Shaping a minibinder against a fructose PTS IIA component

This site poses the problem of covering greasy surface while satisfying the polar groups that run through it. The target is the IIA component of a fructose-subfamily phosphotransferase system (PTS) from Halanaerobiales. Its helices offer leucines interspersed with arginines and serines, while neighboring loops present backbone groups, a phenylalanine and several acids. Every structure and outcome here is a computed prediction of interface quality, untested by experiment.

Target sequence: MNEIININLISLDLKAKNKEEVIKKMAKMIEENGNLTSSEEFVRSVLAREEQTSTGVGREISIPHGKSEGVKKAAVAFARLAQPVEWESFDDKKVKLVFLLAVPEKSESNQHLKILSTLSRNLLNEDFKRDLLQAENKEIINSIIQNIFA

Starting binder sequence: MKKKSVKQLIILLMIAAFLMLHIAIDSSPDKSEETVEKFKEKYKFGKKKYKEMPKKKNPTVEEVKKAFKEIMKKYDVKNPEVKKEVKKLIQ

Here is the predicted structure of the unmutated complex.
Amino acid sequence: MNEIININLISLDLKAKNKEEVIKKMAKMIEENGNLTSSEEFVRSVLAREEQTSTGVGREISIPHGKSEGVKKAAVAFARLAQPVEWESFDDKKVKLVFLLAVPEKSESNQHLKILSTLSRNLLNEDFKRDLLQAENKEIINSIIQNIFA
Amino acid sequence: MKKKSVKQLIILLMIAAFLMLHIAIDSSPDKSEETVEKFKEKYKFGKKKYKEMPKKKNPTVEEVKKAFKEIMKKYDVKNPEVKKEVKKLIQ
Repeated sequence: MNEIININLISLDLKAKNKEEVIKKMAKMIEENGNLTSSEEFVRSVLAREEQTSTGVGREISIPHGKSEGVKKAAVAFARLAQPVEWESFDDKKVKLVFLLAVPEKSESNQHLKILSTLSRNLLNEDFKRDLLQAENKEIINSIIQNIFA
Repeated sequence: MKKKSVKQLIILLMIAAFLMLHIAIDSSPDKSEETVEKFKEKYKFGKKKYKEMPKKKNPTVEEVKKAFKEIMKKYDVKNPEVKKEVKKLIQ
């Protein structure tokens, strides 16, 4: 079991008008869970990374992320959005499922590679995506996501 | 290559292209405007190739593989950990 996600890092029906608001709201979840020393620095790193290229992988999914000194302990936050949000995704589809990754600056150099790779492999699985879209509560989401990081 | 439908193969290759590019960006120590623009050009190239595949009436497995090879060549990813993870994904 990874400590990188828990119930407090999961949001259903998250309301936001654009990707910046999504990222800020999800970063607040990570801050309230105790994983950040500076929410402002973490958000800045995520937005700066997003400006380089979109993290919208396609199929309504995005994986915004930041490696920052504002991150004390690695975290993965998940949100299902109340309304699709434009993310300039690879396939031009709006995003409904967001995985926000927080990675400490001093972490092992390939930590976020492992996280991204694990998520990406499961995105091939149509059942994984469907189950996240249809889950009725955070506990189901938590179980699904913790299982892929086991 | 595992036996996959053409649709599944397109999705697999889209995800592999995402991994190659984003890990290369995240691993790059150079954040200069010139380097960022090169990554943006690679992203646009991969996106164009991906969008062209869905427009074909009945793309063959070989056509999809060819498009992916063009993306891999354009991306020119040299990090061995990236290559290893992408290879695992497409096997």

The 91-residue binder lays helix 1 across the site, flanked by helices 2 and 4. Substitutions are always in the binder. Each mutant is built on, and compared with, the baseline, meaning the best design so far.

1. L19F with H22T ranks better. In helix 1, F19 keeps the leucine's contacts with target L116 and S117 and also reaches L113. T22 gives up the histidine's hydrogen bonds to target R49 and the S54 backbone, and only grazes the surface. Wider nonpolar coverage may outweigh those bonds, or the histidine may have been crowded. Both substitutions enter the baseline.

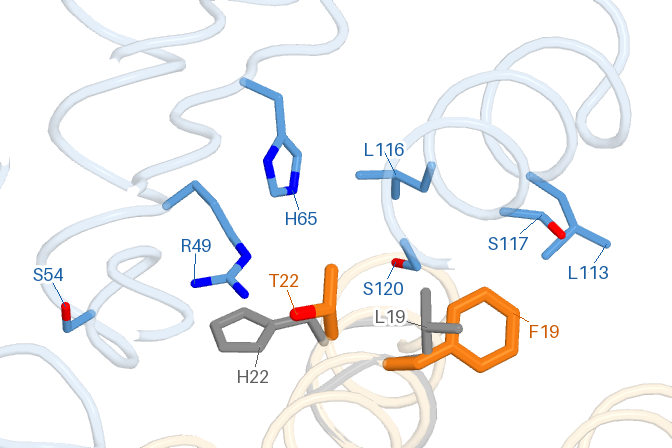
H22T and L19F near target R49, S54, L113 and L116, with old side chains gray, new ones orange and target residues blue. The close-ups each come from a single predicted structure, whose polar contacts are dashed; only those that persist from model to model count as bonds in the text.

2. A17K with K40A ranks far worse, and no reliable bound arrangement emerges. In the baseline, A17 of helix 1 brushes target F90, and K40 of helix 2 lies against target Q52. A long, charged lysine may fit poorly beside the ring, while alanine probably cannot reach Q52. The pair is discarded.

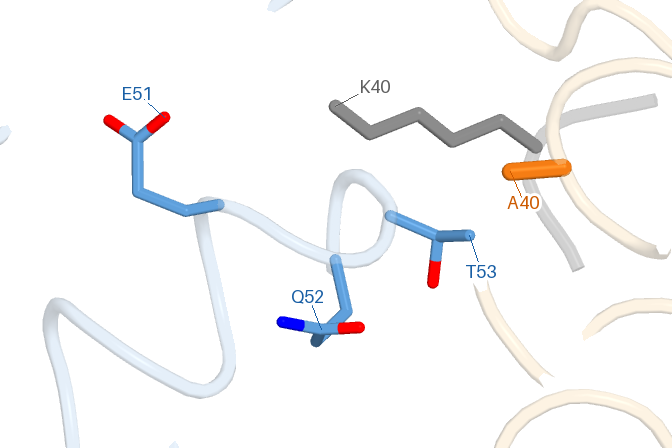
K40A beside target E51, Q52 and T53.

3. M14Q and S27F, both in helix 1, are together predicted to stabilize the complex. Q14 loses methionine's contact with target G58 but stays against R59 and F90, adding a hydrogen bond to D91. Where S27 had no lasting partner, F27 meets target S109 and H112. An amide near an acid and a ring over uncovered surface are both plausible gains. Binder L13 also picks up target F90. Both substitutions are kept.

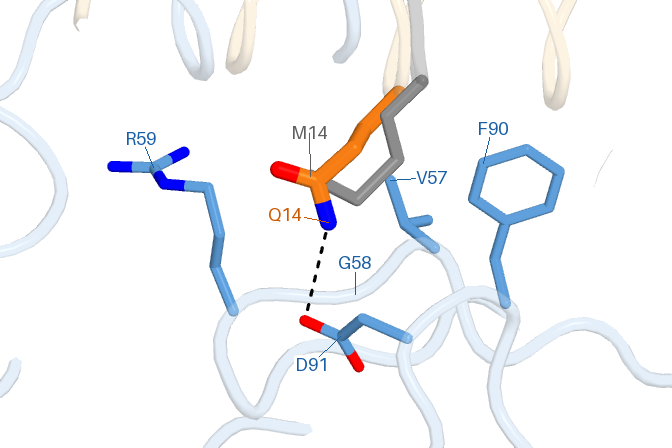
M14Q among target G58, R59, F90 and D91.

4. The mutant carrying F19G and I71M is predicted to bind far worse, with no dependable placement on the target. Glycine removes the ring that covered target L113, L116 and S117, and it also tends to loosen helices. I71, in helix 3, only skimmed target F90, so position 19 is the likelier cause. The baseline stands.

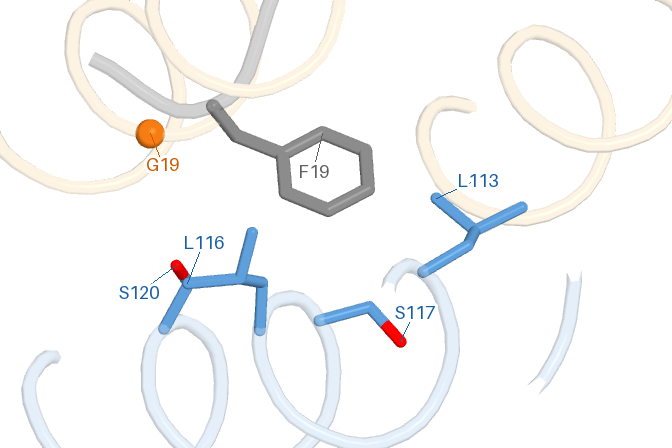
F19G facing target L113, L116, S117 and S120.

5. Combining Q14Y with D26V is predicted to destabilize the complex greatly, leaving the binder's position uncertain. Q14 was hydrogen-bonded to target D91. D26, further along helix 1, formed a salt bridge with target R49 and hydrogen bonds with H65 and H112. Valine can supply none of that polar chemistry, and tyrosine may be too bulky where flexible methionine and glutamine both fit. Neither is kept.

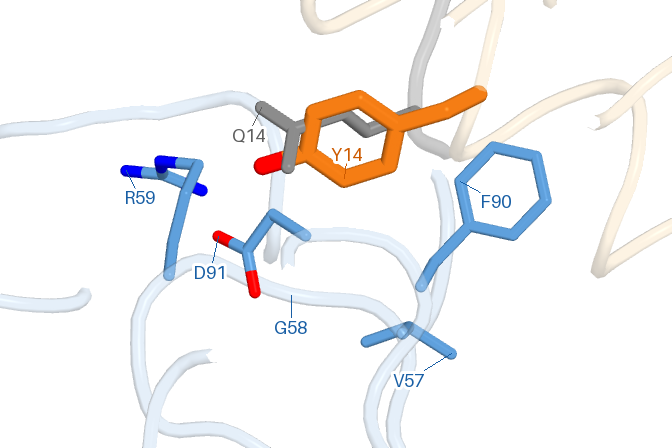
Q14Y near target R59, F90 and D91.

6. F18Y with Y43N ranks far worse. In helix 1, Y18 gains a hydrogen bond to the target's T55 backbone but loses contact with I63, suggesting that the hydroxyl shifts the ring from its nonpolar seat. In helix 2, Y43 touched target T53, S54 and F90 and bonded to the backbone of E88 and F90. The shorter N43 merely brushes F90. The baseline is unchanged.

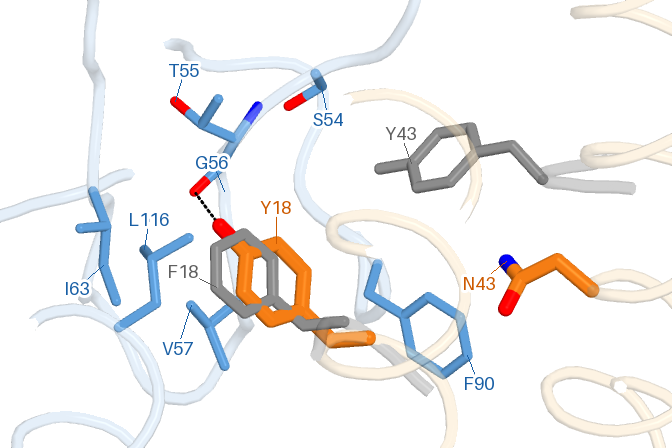
F18Y and Y43N with target T55, V57, I63 and F90.

7. With L21N and Y43R, the binder is predicted to bind better. L21 in helix 1 hardly met target T53, whereas N21 hydrogen-bonds to it. R43 retains the T53 contact and the bond to the target's E88 backbone, though it lets go of S54 and F90. Since asparagine fell short here, reach and a hydrogen-bond donor may matter more than a ring. Elsewhere, binder F27 and V82 gain target L113 as F19 loses it, and binder L89 gains target L124. This becomes the baseline.

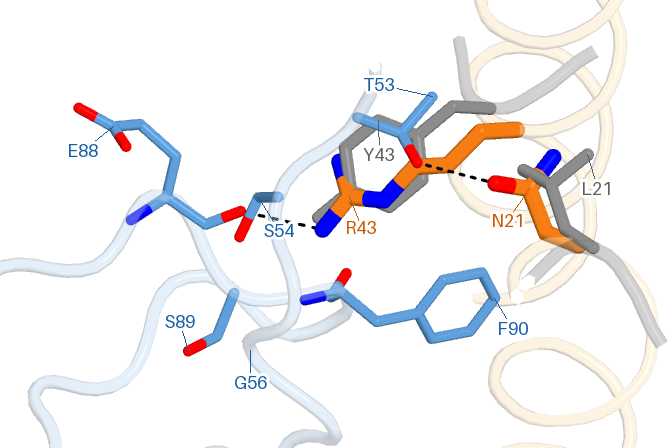
Y43R and L21N near target T53, E88 and F90.

8. I11L plus M72I ranks far worse. Near the start of helix 1, L11 still touches target R59 and L124 but loses E126. Position 72, in helix 3, has no lasting target contact either way. Binder L13 leaves target F90, and binder K47 loses its bond to the target's S89 backbone. These modest changes do not readily explain so large a drop. The mutant is set aside.

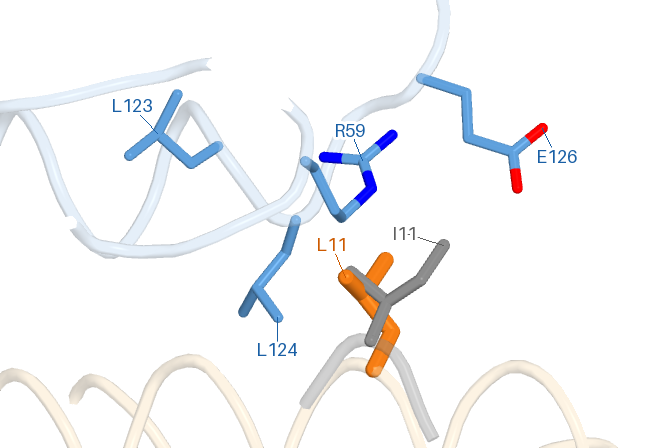
I11L beside target R59, L124 and E126.

9. K40R and L89F are jointly predicted to destabilize the complex. R40 keeps the target Q52 contact and adds hydrogen bonds to the backbone of E51 and Q52. In helix 4, F89 stays against target S120 and R121 but loses L124, perhaps because a flat ring fits there less well than a branched chain. Binder L13 and K47 slip as in mutant 8. Despite the added bonds, neither substitution is retained.

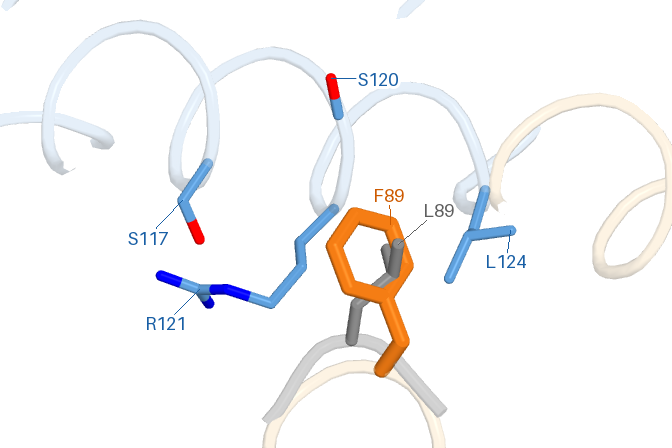
L89F near target S120, R121 and L124.

10. T22Y paired with I25A is predicted to bind far worse, and no convincing complex forms. In helix 1, T22 sat lightly by target R49, H65 and L116, while I25 covered R49, Q52 and T53. Tyrosine may overfill a space that accepted histidine and threonine, and alanine offers much less covering surface. Both are dropped.

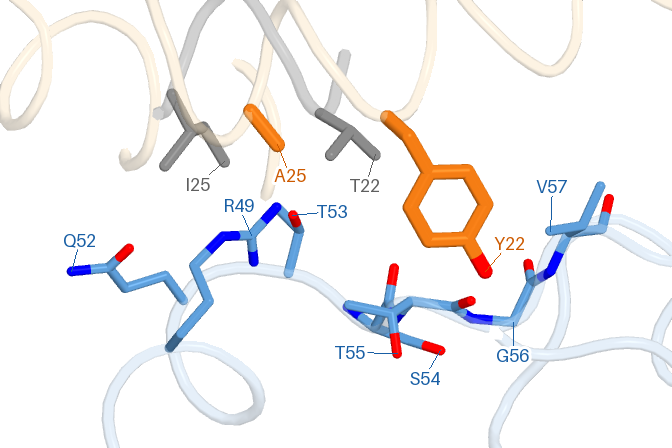
T22Y and I25A, overlaid on the baseline's pose, near target R49, Q52 and T53.

11. V36I with L89F ranks worse. In helix 2, I36 touches target Q52 just as valine did, so its extra carbon finds no new partner. F89 again misses target L124, and binder L13 and Q14 both lose target F90. The resemblance to mutant 9 casts suspicion on the shared phenylalanine. The baseline holds.

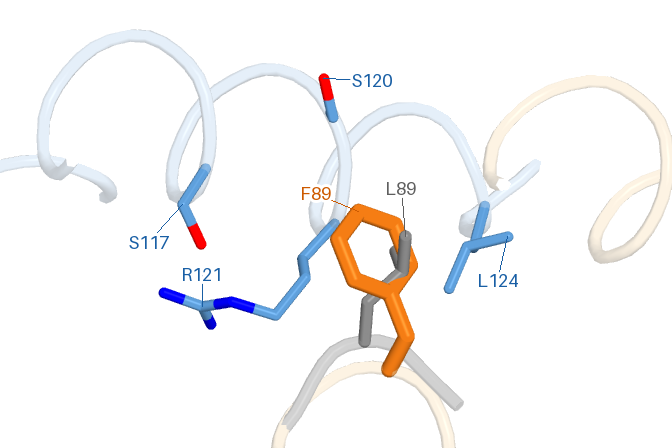
L89F with target S117, S120, R121 and L124.

12. The pairing of S5T and L89F ranks far worse. Position 5 lies in a loop, without steady target contact as either residue. F89 once more lacks target L124, and binder I25 loses target R49. The contacts leave it unclear why this drop exceeds those of mutants 9 and 11. Nothing is carried forward.

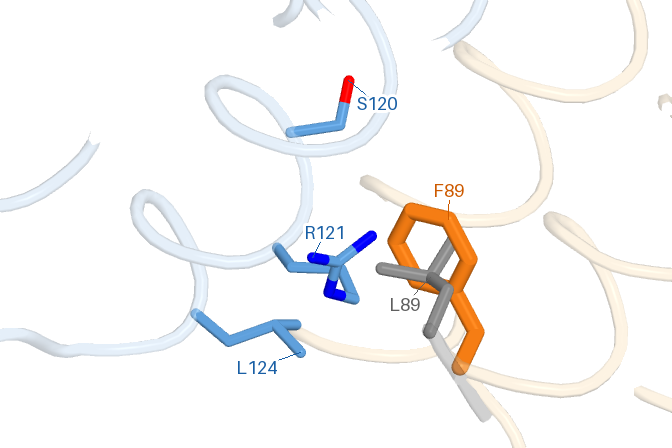
L89F against target S120, R121 and L124.

13. F27E together with L89F is predicted to destabilize the complex severely. F27 rested on target H112 and L113, but E27 finds no stable partner, and F89 loses target L124 as before. A carboxylate generally prefers water to a leucine surface, so uncovering that patch may compound the loss in helix 4. The baseline remains.

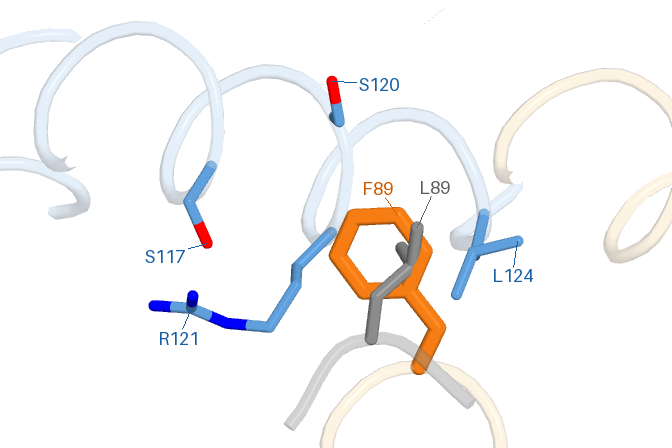
L89F alongside target S117, S120, R121 and L124.

14. For F18A with F27Y, predicted binding is far worse. A18 keeps only target V57, giving up T55 and I63 and probably leaving a cavity. Y27 stays on target L113 and hydrogen-bonds to the backbone of S109 and L113, but leaves H112. Because the ring at 18 disappears at the same time, tyrosine at 27 cannot be judged alone. Neither is adopted.

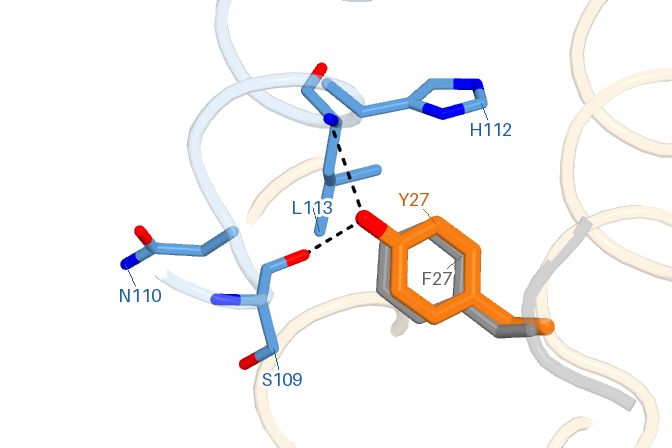
F27Y near target S109, H112 and L113.

15. R43K with E81K ranks far worse. K43 loses arginine's bond to the target's E88 backbone and only grazes T53. Lysine preserves the charge but lacks arginine's broad hydrogen-bonding head, which may be what counts. Position 81, in helix 4, skims target N110 and L113 with either charge, though reversing that charge could also contribute. The baseline is retained.

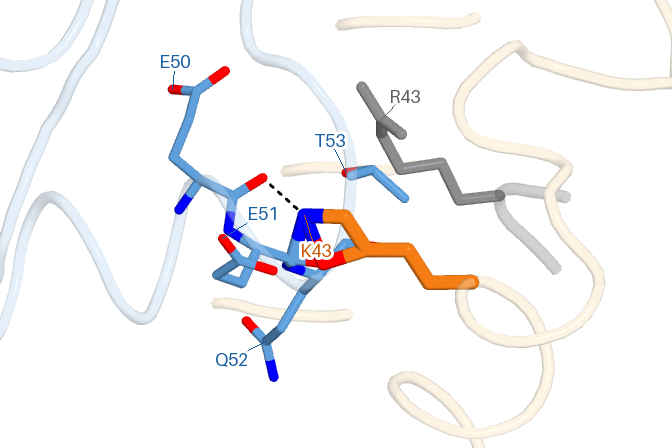
R43K near target Q52 and T53, with the baseline binder overlaid on the mutant's pose.

16. The I25E and V36L mutant is predicted to bind far worse. E25 keeps isoleucine's contacts and adds a salt bridge to target R49 and a hydrogen bond to T53. L36 still meets target Q52, but binder K40 no longer does. The new bonds may not repay the cost of stripping water from a carboxylate, especially next to the binder's acidic D26. Both substitutions are discarded.

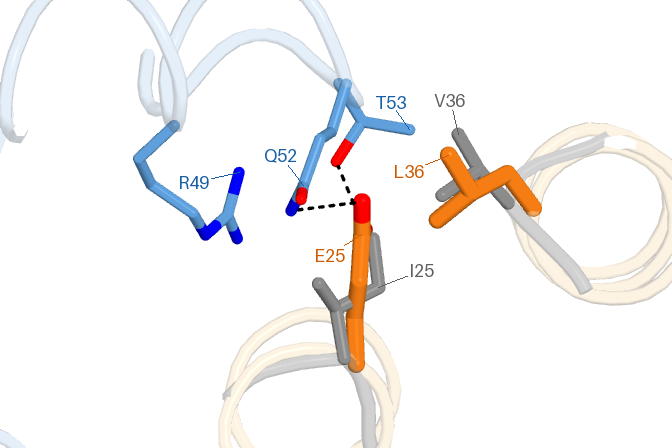
I25E and V36L around target R49, Q52 and T53.

17. F27L with K88E ranks far worse. L27 makes no steady contact where the ring covered target H112 and L113, suggesting that hydrophobicity alone is insufficient. In helix 4, K88 lay against target R121. Glutamate might seem a natural partner for that arginine, yet binder E88 scarcely reaches it and forms no salt bridge. The baseline stays.

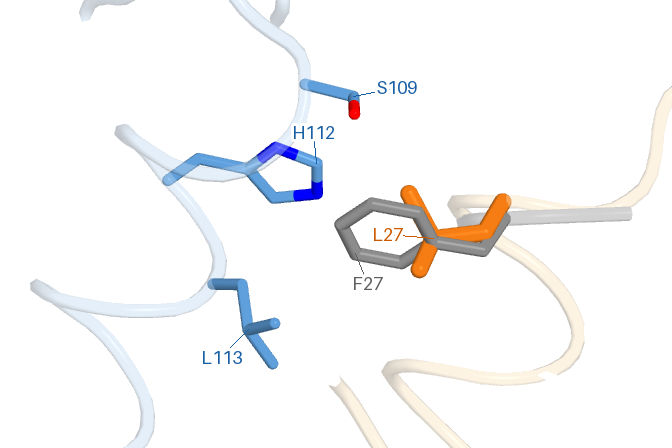
F27L beside target S109, H112 and L113.

18. Together, I25W and K47R are predicted to destabilize the complex sharply. W25 touches target R49 and Q52 but loses T53. In helix 2, R47 keeps the target F90 contact and D92 salt bridge, while its backbone hydrogen bond moves from S89 to F90. Binder F27 loses target H112 and binder K40 loses target Q52, as though the added bulk nudges neighbors away. The pair is not kept.

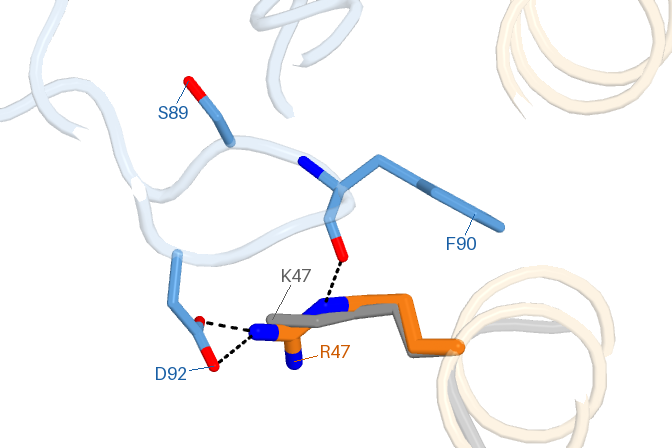
K47R with target S89, F90 and D92.

The best design is mutant 7, which carries M14Q, L19F, L21N, H22T, S27F and Y43R. It ranks far better than the start, and its interface is predicted with confidence.

Final binder sequence: MKKKSVKQLIILLQIAAFFMNTIAIDFSPDKSEETVEKFKEKRKFGKKKYKEMPKKKNPTVEEVKKAFKEIMKKYDVKNPEVKKEVKKLIQ

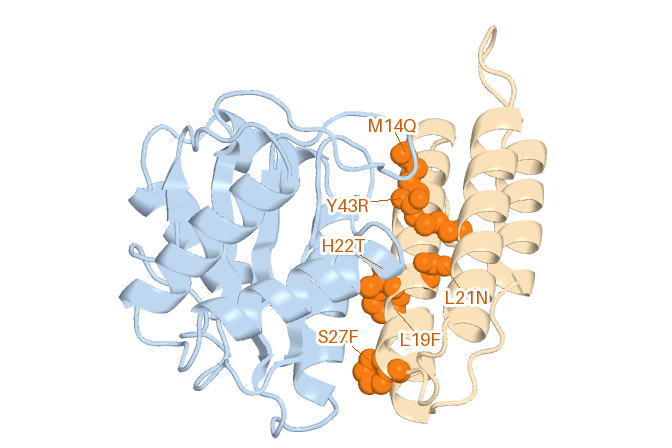
The whole final complex, with the target pale blue, the binder pale orange and side chains that differ from the start as orange spheres.

Since substitutions always come in pairs, the preferences of single positions are inferences. The predictions favor a largely nonpolar face on helix 1: branched I11 and I15 by target L124, phenylalanine at 18 over target T55, V57 and I63, phenylalanine at 19 over target L116, and another at 27 over target H112 and L113. They also favor a compact residue at 22, isoleucine at 25 and leucine at 89, where it reaches target L124.

Around that face, the favored polar groups have specific partners. Binder D26 meets target R49, H65 and H112, Q14 bonds to target D91, and N21 bonds to target T53. From helix 2, R43 reaches the target's E88 backbone, while K47 and K51 pair with target D92.

The predictions argue against shrinking the rings at 18 and 19, adding bulk at 22, 25 or 89, and placing acids at 25 or 27. Even conservative swaps and extra hydrogen bonds appear in mutants that rank worse, so this target seems to want new polar contacts only where the surrounding fit survives.